Student: Which surface does this minibinder cover? The target is an RNase III domain-containing protein from Candidatus Marsarchaeota, possibly just one domain of it.

Target: MNYNDLIRIVLDDKKYSIVGDALLNAAATLHSIDKGKPKSVRVKNTVLANALRQVGLSDIHRRSKHKLADIYEAIVGYAYLNNLITLEDLRSIFVRFESERLDSDAFIATLNFLIGKIKGEGKI

Starting binder: SEEEILEVVLAGYDEFYEDNGITYETAQDARDDDDDDDDEVKKINKALDKFNDELAERLLKLLS

Modelled complex:
Amino acid sequence: MNYNDLIRIVLDDKKYSIVGDALLNAAATLHSIDKGKPKSVRVKNTVLANALRQVGLSDIHRRSKHKLADIYEAIVGYAYLNNLITLEDLRSIFVRFESERLDSDAFIATLNFLIGKIKGEGKI
Amino acid sequence: SEEEILEVVLAGYDEFYEDNGITYETAQDARDDDDDDDDEVKKINKALDKFNDELAERLLKLLS
């Protein structure tokens, strides 16, 4: 399955972006707890969109009606529902970042992890 | 336990959307507009902040 086919699948069903949003926010909140500054953290759309741009995945379906952040969250939700990533995987990726407030670098690392998993499973 | 954490978060968001009469997409659209003077956007973001604090408390209980 190539990347364009994946995007079509995940954007046809809102459950993927809903699950991805929930998972990312849970992991980010747990990260803030792990760093000793427990507070609610909602990951901003601009942070996720920037991560997609940095990896070179931002030119997906030029006429897509979906925001880049929704695409990011849908990819994560798909990976979770297909057992390619876990909450523990996300916490392990995030632990390397010292700040309790994650920036795009943490979410780029998440994408690189997922790309490695998808290539291993589906030979992109 | 990871499945329990995610189920708590997902159920919480579903409850929040129903209680406030909004959709996932409306909440997502409001998320980056915290400088906006729009009263509806401010109300949505304030409700989201309160709800996220409740979720953080639920997650802390699950981890302890």

Tutor: It covers a largely nonpolar helical patch around the target's A22, L23 and L30, the acidic D21 and E73, and a loop from P38 to K44. All structures and binding effects here are computed, not measured.

Student: What does the first round, E3D+E25W+A27D+D32P, do?

Tutor: Binder E3 grazes target Y80, E25 pairs with target K14, A27 has no steady partner, and D32 hydrogen-bonds to the target backbone at N45 and T46. The variant is predicted to bind worse than the parent, here the starting design. No reliable pose emerges. Losing the salt bridge or those hydrogen bonds could be responsible.

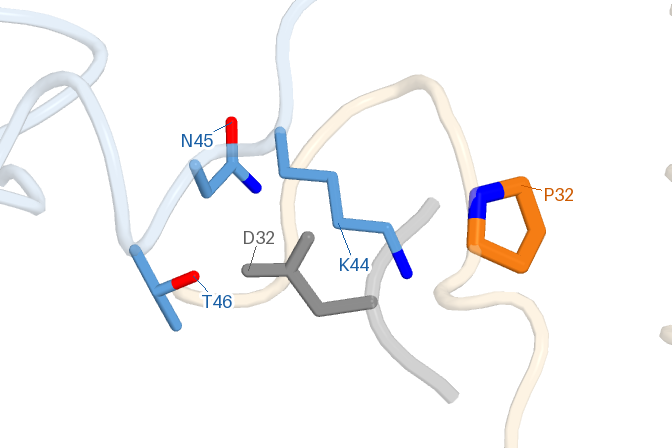
D32P near target K44, N45 and T46, overlaid on the parent's pose, with the old side chain gray, the new orange and target residues blue. Here and below, any dashes link polar atoms that lie close in one sampled model; the text follows the consensus of the predictions, so the two can differ.

Student: And N52P+L63A?

Tutor: In the binder's third helix, N52 rests against target R42 and L63 against target L30. The calculation disfavors the pair and leaves the placement uncertain. Proline may disrupt the helix, and alanine offers less nonpolar surface.

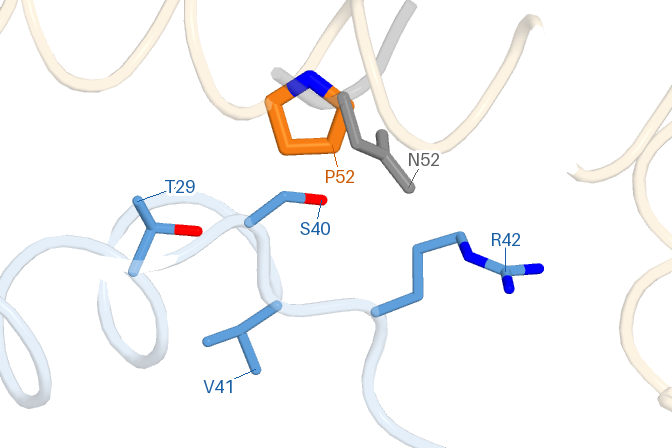
N52P near target S40, V41 and R42.

Student: What about Q28K?

Tutor: Q28, in the second helix, hydrogen-bonds to target E73 and, through its backbone, target N45. Predicted binding is about the same. Lysine forms salt bridges with target D70 and E73, but binder Y24 loses its packing against target S17, perhaps offsetting them.

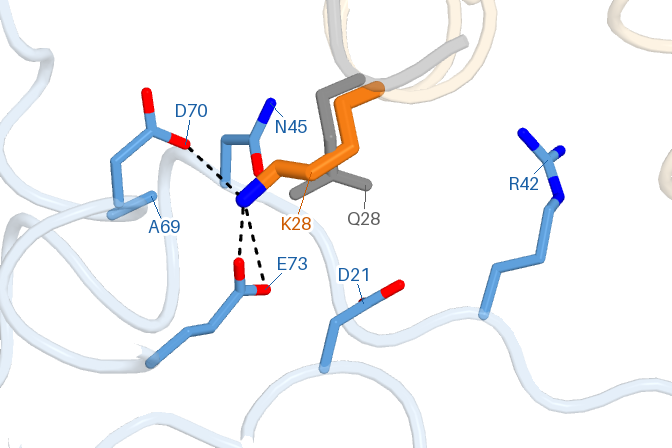
Q28K near target N45, D70 and E73.

Student: How does E2K fare?

Tutor: E2, in the first helix, touches target L87 and bonds to the backbone of E88, close to that residue's like charge. The calculation is indifferent. Lysine reaches target Y80 and N83 instead, while binder D32 loses its bonds to the target backbone, a seemingly even trade.

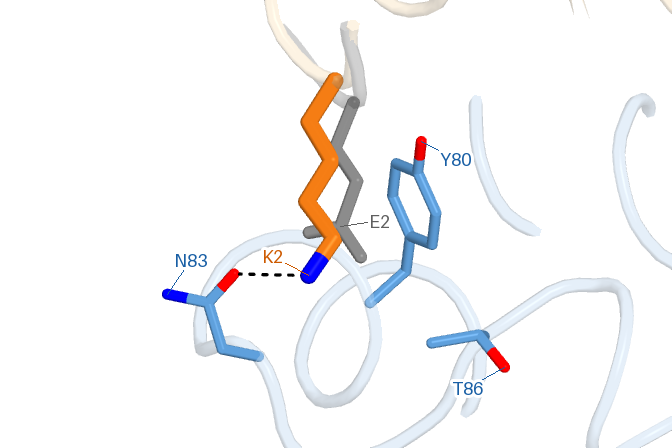
E2K near target Y80, N83 and T86, with the parent overlaid on the new pose.

Student: What happens with Y17F+N52Q?

Tutor: Binder Y17 has no lasting target contact, and N52 lies against target R42. The modelled interface deteriorates, with no dependable pose. The contacts don't explain why such mild changes matter.

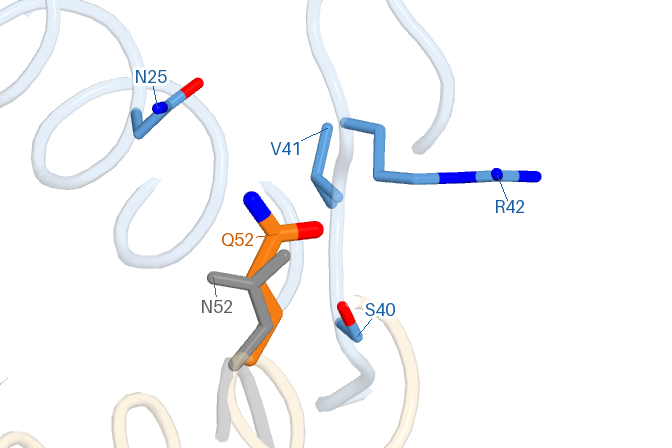
N52Q near target N25, S40 and R42.

Student: And E3V+L6I+R31Q+L63I?

Tutor: Binder E3 brushes target Y80, L6 meets A22, L23 and Y80, R31 pairs with D21 and E73, and L63 touches L30. Expected affinity is essentially unchanged. Both isoleucines keep nonpolar contacts, though I6 loses A22. Q31 hydrogen-bonds to target R42, so relief from facing another arginine may compensate for the lost salt bridges.

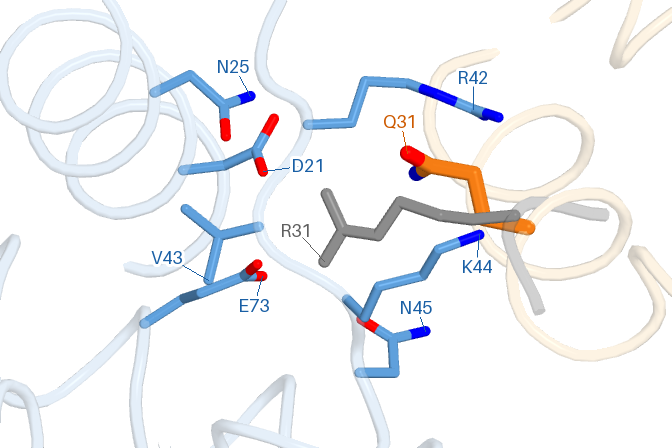
R31Q near target D21, R42 and E73.

Student: What of Y13M+L48W?

Tutor: Binder Y13 hydrogen-bonds to target N25, and L48 leans on target R42. The modelled interface holds level. Methionine settles against target D21 and A22, and tryptophan stays on R42, suggesting that the bond to N25 is replaceable.

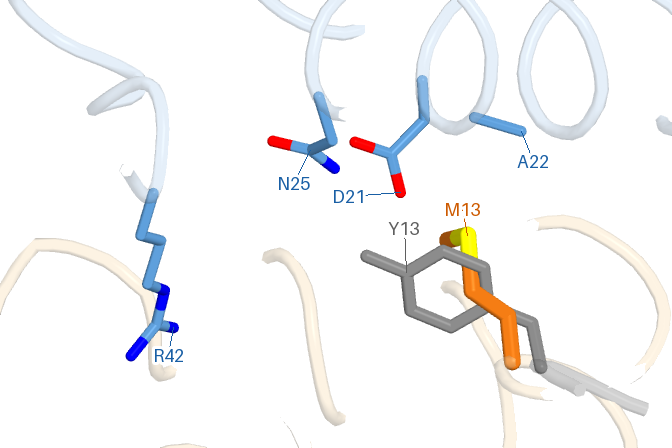
Y13M near target D21, A22 and N25.

Student: How about Y13F+Y24F?

Tutor: Y13 has that bond to N25, while binder Y24 covers target S17, I18 and D21 and hydrogen-bonds to E73 and the S17 backbone. The pair is favored by the calculation and becomes the parent. F13 lies against N25, F24 keeps the ring's packing, and binder V9 gains target A26. Perhaps the hydroxyls' bonds did not repay the cost of shedding water.

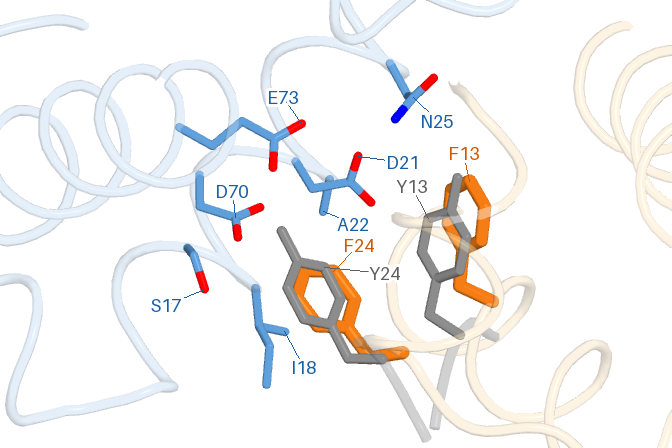
Y24F and Y13F near target S17, I18, D21 and N25.

Student: What does E2K+D32F do to this parent?

Tutor: Binder E2 sits by target T86, L87 and E88, and D32, in a loop, touches target N45. The variant is predicted to bind far worse and has no trustworthy pose. E2K was neutral on the earlier parent, so I suspect the bulky ring in a polar spot, though it is not tested alone.

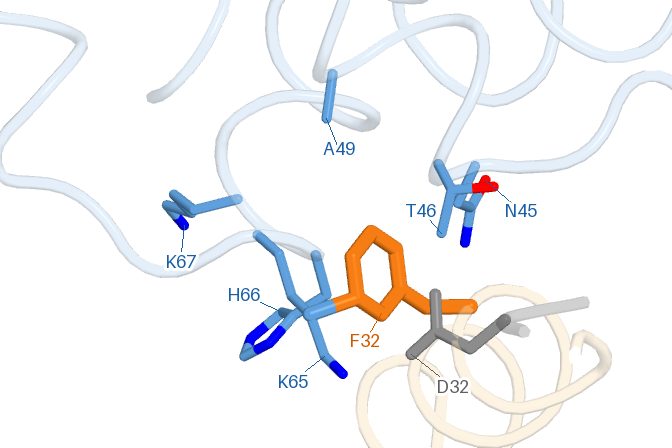
D32F near target N45, T46 and K65.

Student: And E2M+V9T?

Tutor: E2 still faces the like charge of target E88, and binder V9 touches target A22 and A26. These mutations are expected to enhance affinity, and both are kept. Methionine spreads across target L30, L87, E88 and R91, while threonine preserves valine's contacts. Swapping repulsion for nonpolar packing may help, but neither mutation is isolated.

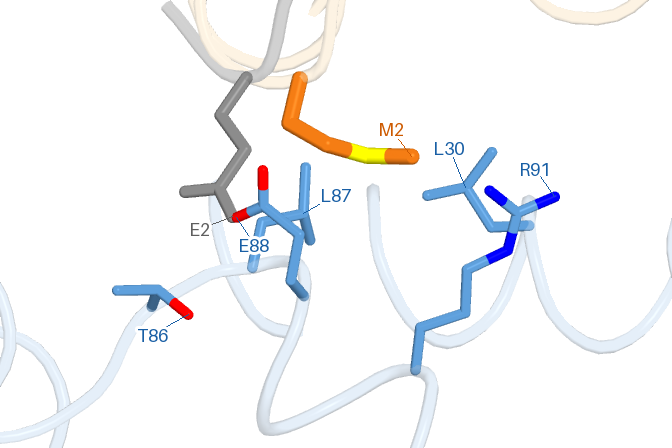
E2M near target L30, L87, E88 and R91.

Student: What comes of F24Y+R31E+L59P+L63A?

Tutor: Binder F24 covers target S17, I18 and D21, R31 pairs with D21 and E73, L59 touches T29, and L63 meets L30 and I33. The calculation strongly disfavors the set and cannot place it reliably. Plausible causes include an acid facing acids, a helix-breaking proline and lost packing.

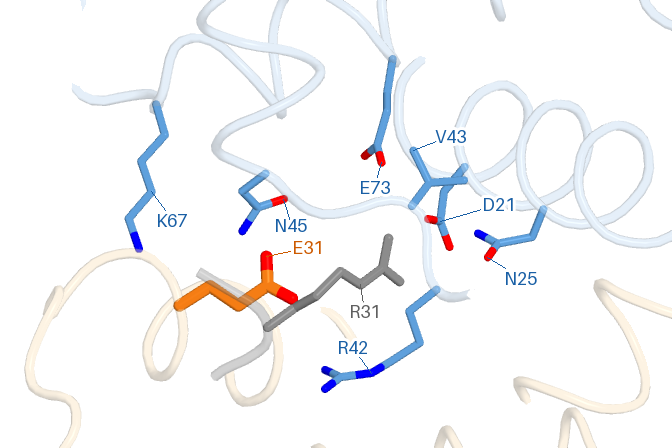
R31E near target D21, R42 and E73, overlaid on the parent's pose.

Student: And F24R+Q28K+N52F+L63I?

Tutor: F24 and L63 sit as before, binder Q28 bonds to target N45 and E73, and N52 touches target S40 and R42. The modelled interface improves, making this the parent. R24 still lies along S17 and I18, hydrogen-bonds to S17, and forms salt bridges with D21 and E73. K28 pairs with target D70 and E73, F52 adds target N25, and I63 keeps only L30. Positive charge probably suits this acidic patch, although Q28K alone was neutral earlier.

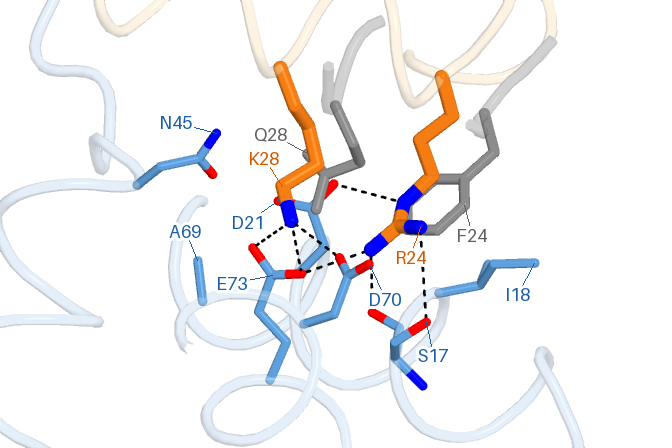
F24R and Q28K near target S17, D21, D70 and E73.

Student: What about A11D?

Tutor: A11, in the binder's first helix, has no steady target contact. Predicted binding hardly moves. Aspartate finds no partner either, which probably explains it.

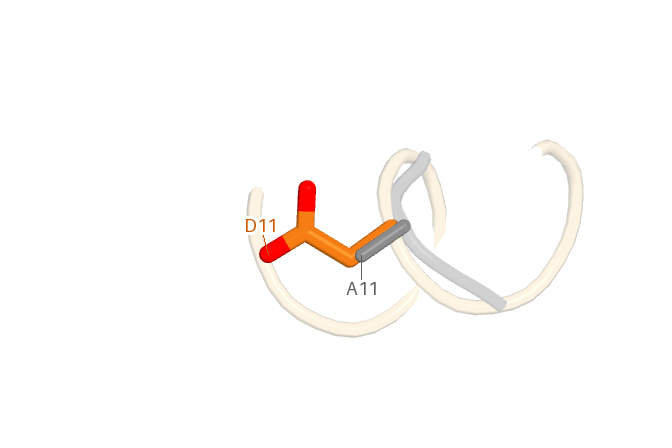
A11D, with no target residue close enough to draw.

Student: And V41T?

Tutor: Binder V41, in the third helix, also lacks a steady partner. The variant is predicted to bind better and is carried forward. Threonine makes no lasting contact itself. Elsewhere, binder K28 gains a bond to target N45 and R31 one to target R42, while others disappear, including K28's salt bridge with D70. The contacts offer no clear explanation.

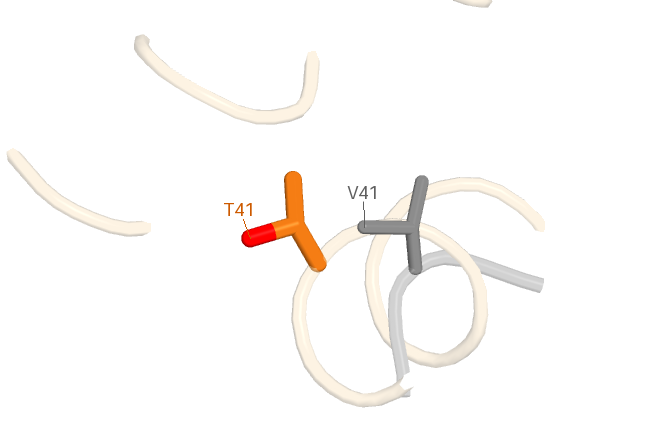
V41T, with no target residue near enough to show.

Student: How does T9I+R24F turn out?

Tutor: Binder T9 touches target A22 and A26, and R24 bonds to target S17, D21 and E73. The pair is expected to reduce affinity sharply. Phenylalanine keeps the packing but none of those polar bonds, I9 loses A22, and nearby first-helix contacts vanish. Lost charge pairing is a likely cause, though the larger isoleucine may contribute.

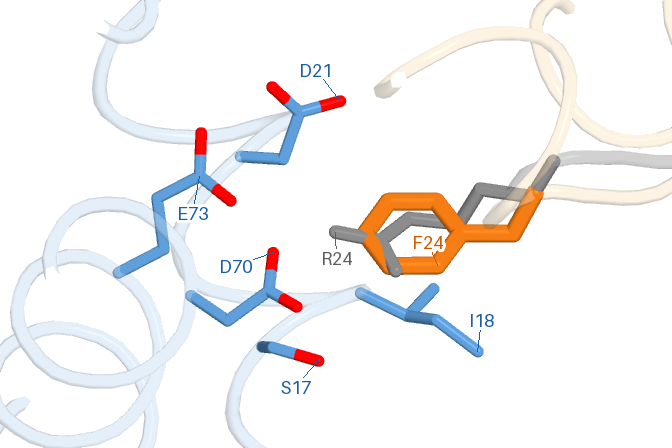
R24F near target S17, D21 and E73.

Student: And L10W?

Tutor: Binder L10 nestles against target I18 and A22. The mutation is disfavored by the calculation. Tryptophan keeps only A22, and binder L59 loses target A26, suggesting that the ring is too bulky to sit snugly.

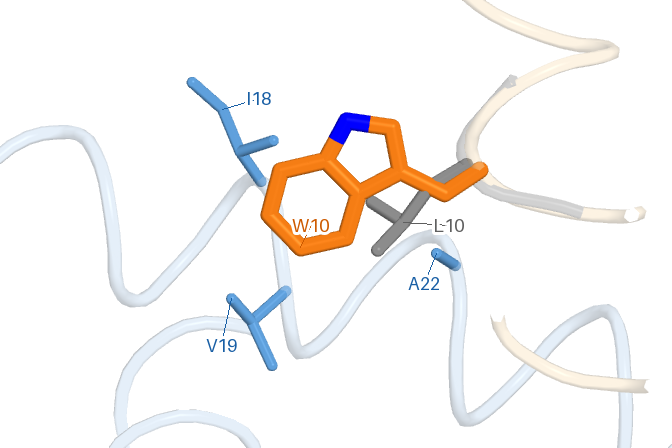
L10W near target I18, V19 and A22.

Student: Which design is best overall?

Tutor: The parent carrying E2M+V9T+Y13F+Y24R+Q28K+V41T+N52F+L63I. It is predicted to bind far better than the start, with a confidently modelled interface.

Final binder: SMEEILEVTLAGFDEFYEDNGITRETAKDARDDDDDDDDETKKINKALDKFFDELAERLLKLIS

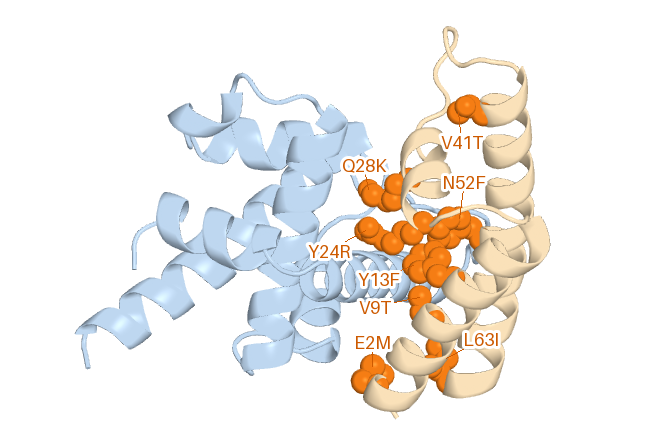
The whole final complex, with the target pale blue, the binder pale orange and side chains that differ from the start as orange spheres.

Student: So what does this target want from a binder?

Tutor: The predictions favor a well-fitted nonpolar face on the first helix: M2 and I5 by target L87, L6 and L10 around target A22, a small residue at 9 and phenylalanine at 13. On the third helix, F52 covers target N25, S40 and R42, while aliphatic residues at 59, 60 and 63 cover target L30 and I33.

They also favor positive charge toward target D21 and E73, notably R24, accompanied by K28 and R31, with binder D32 bonding to target N45 and T46. Avoid tryptophan at 10. On evidence from combined mutations only, be wary of proline in the third helix, alanine at 63, an acid at 31, proline or phenylalanine at 32, and enlarging position 9 while giving up R24.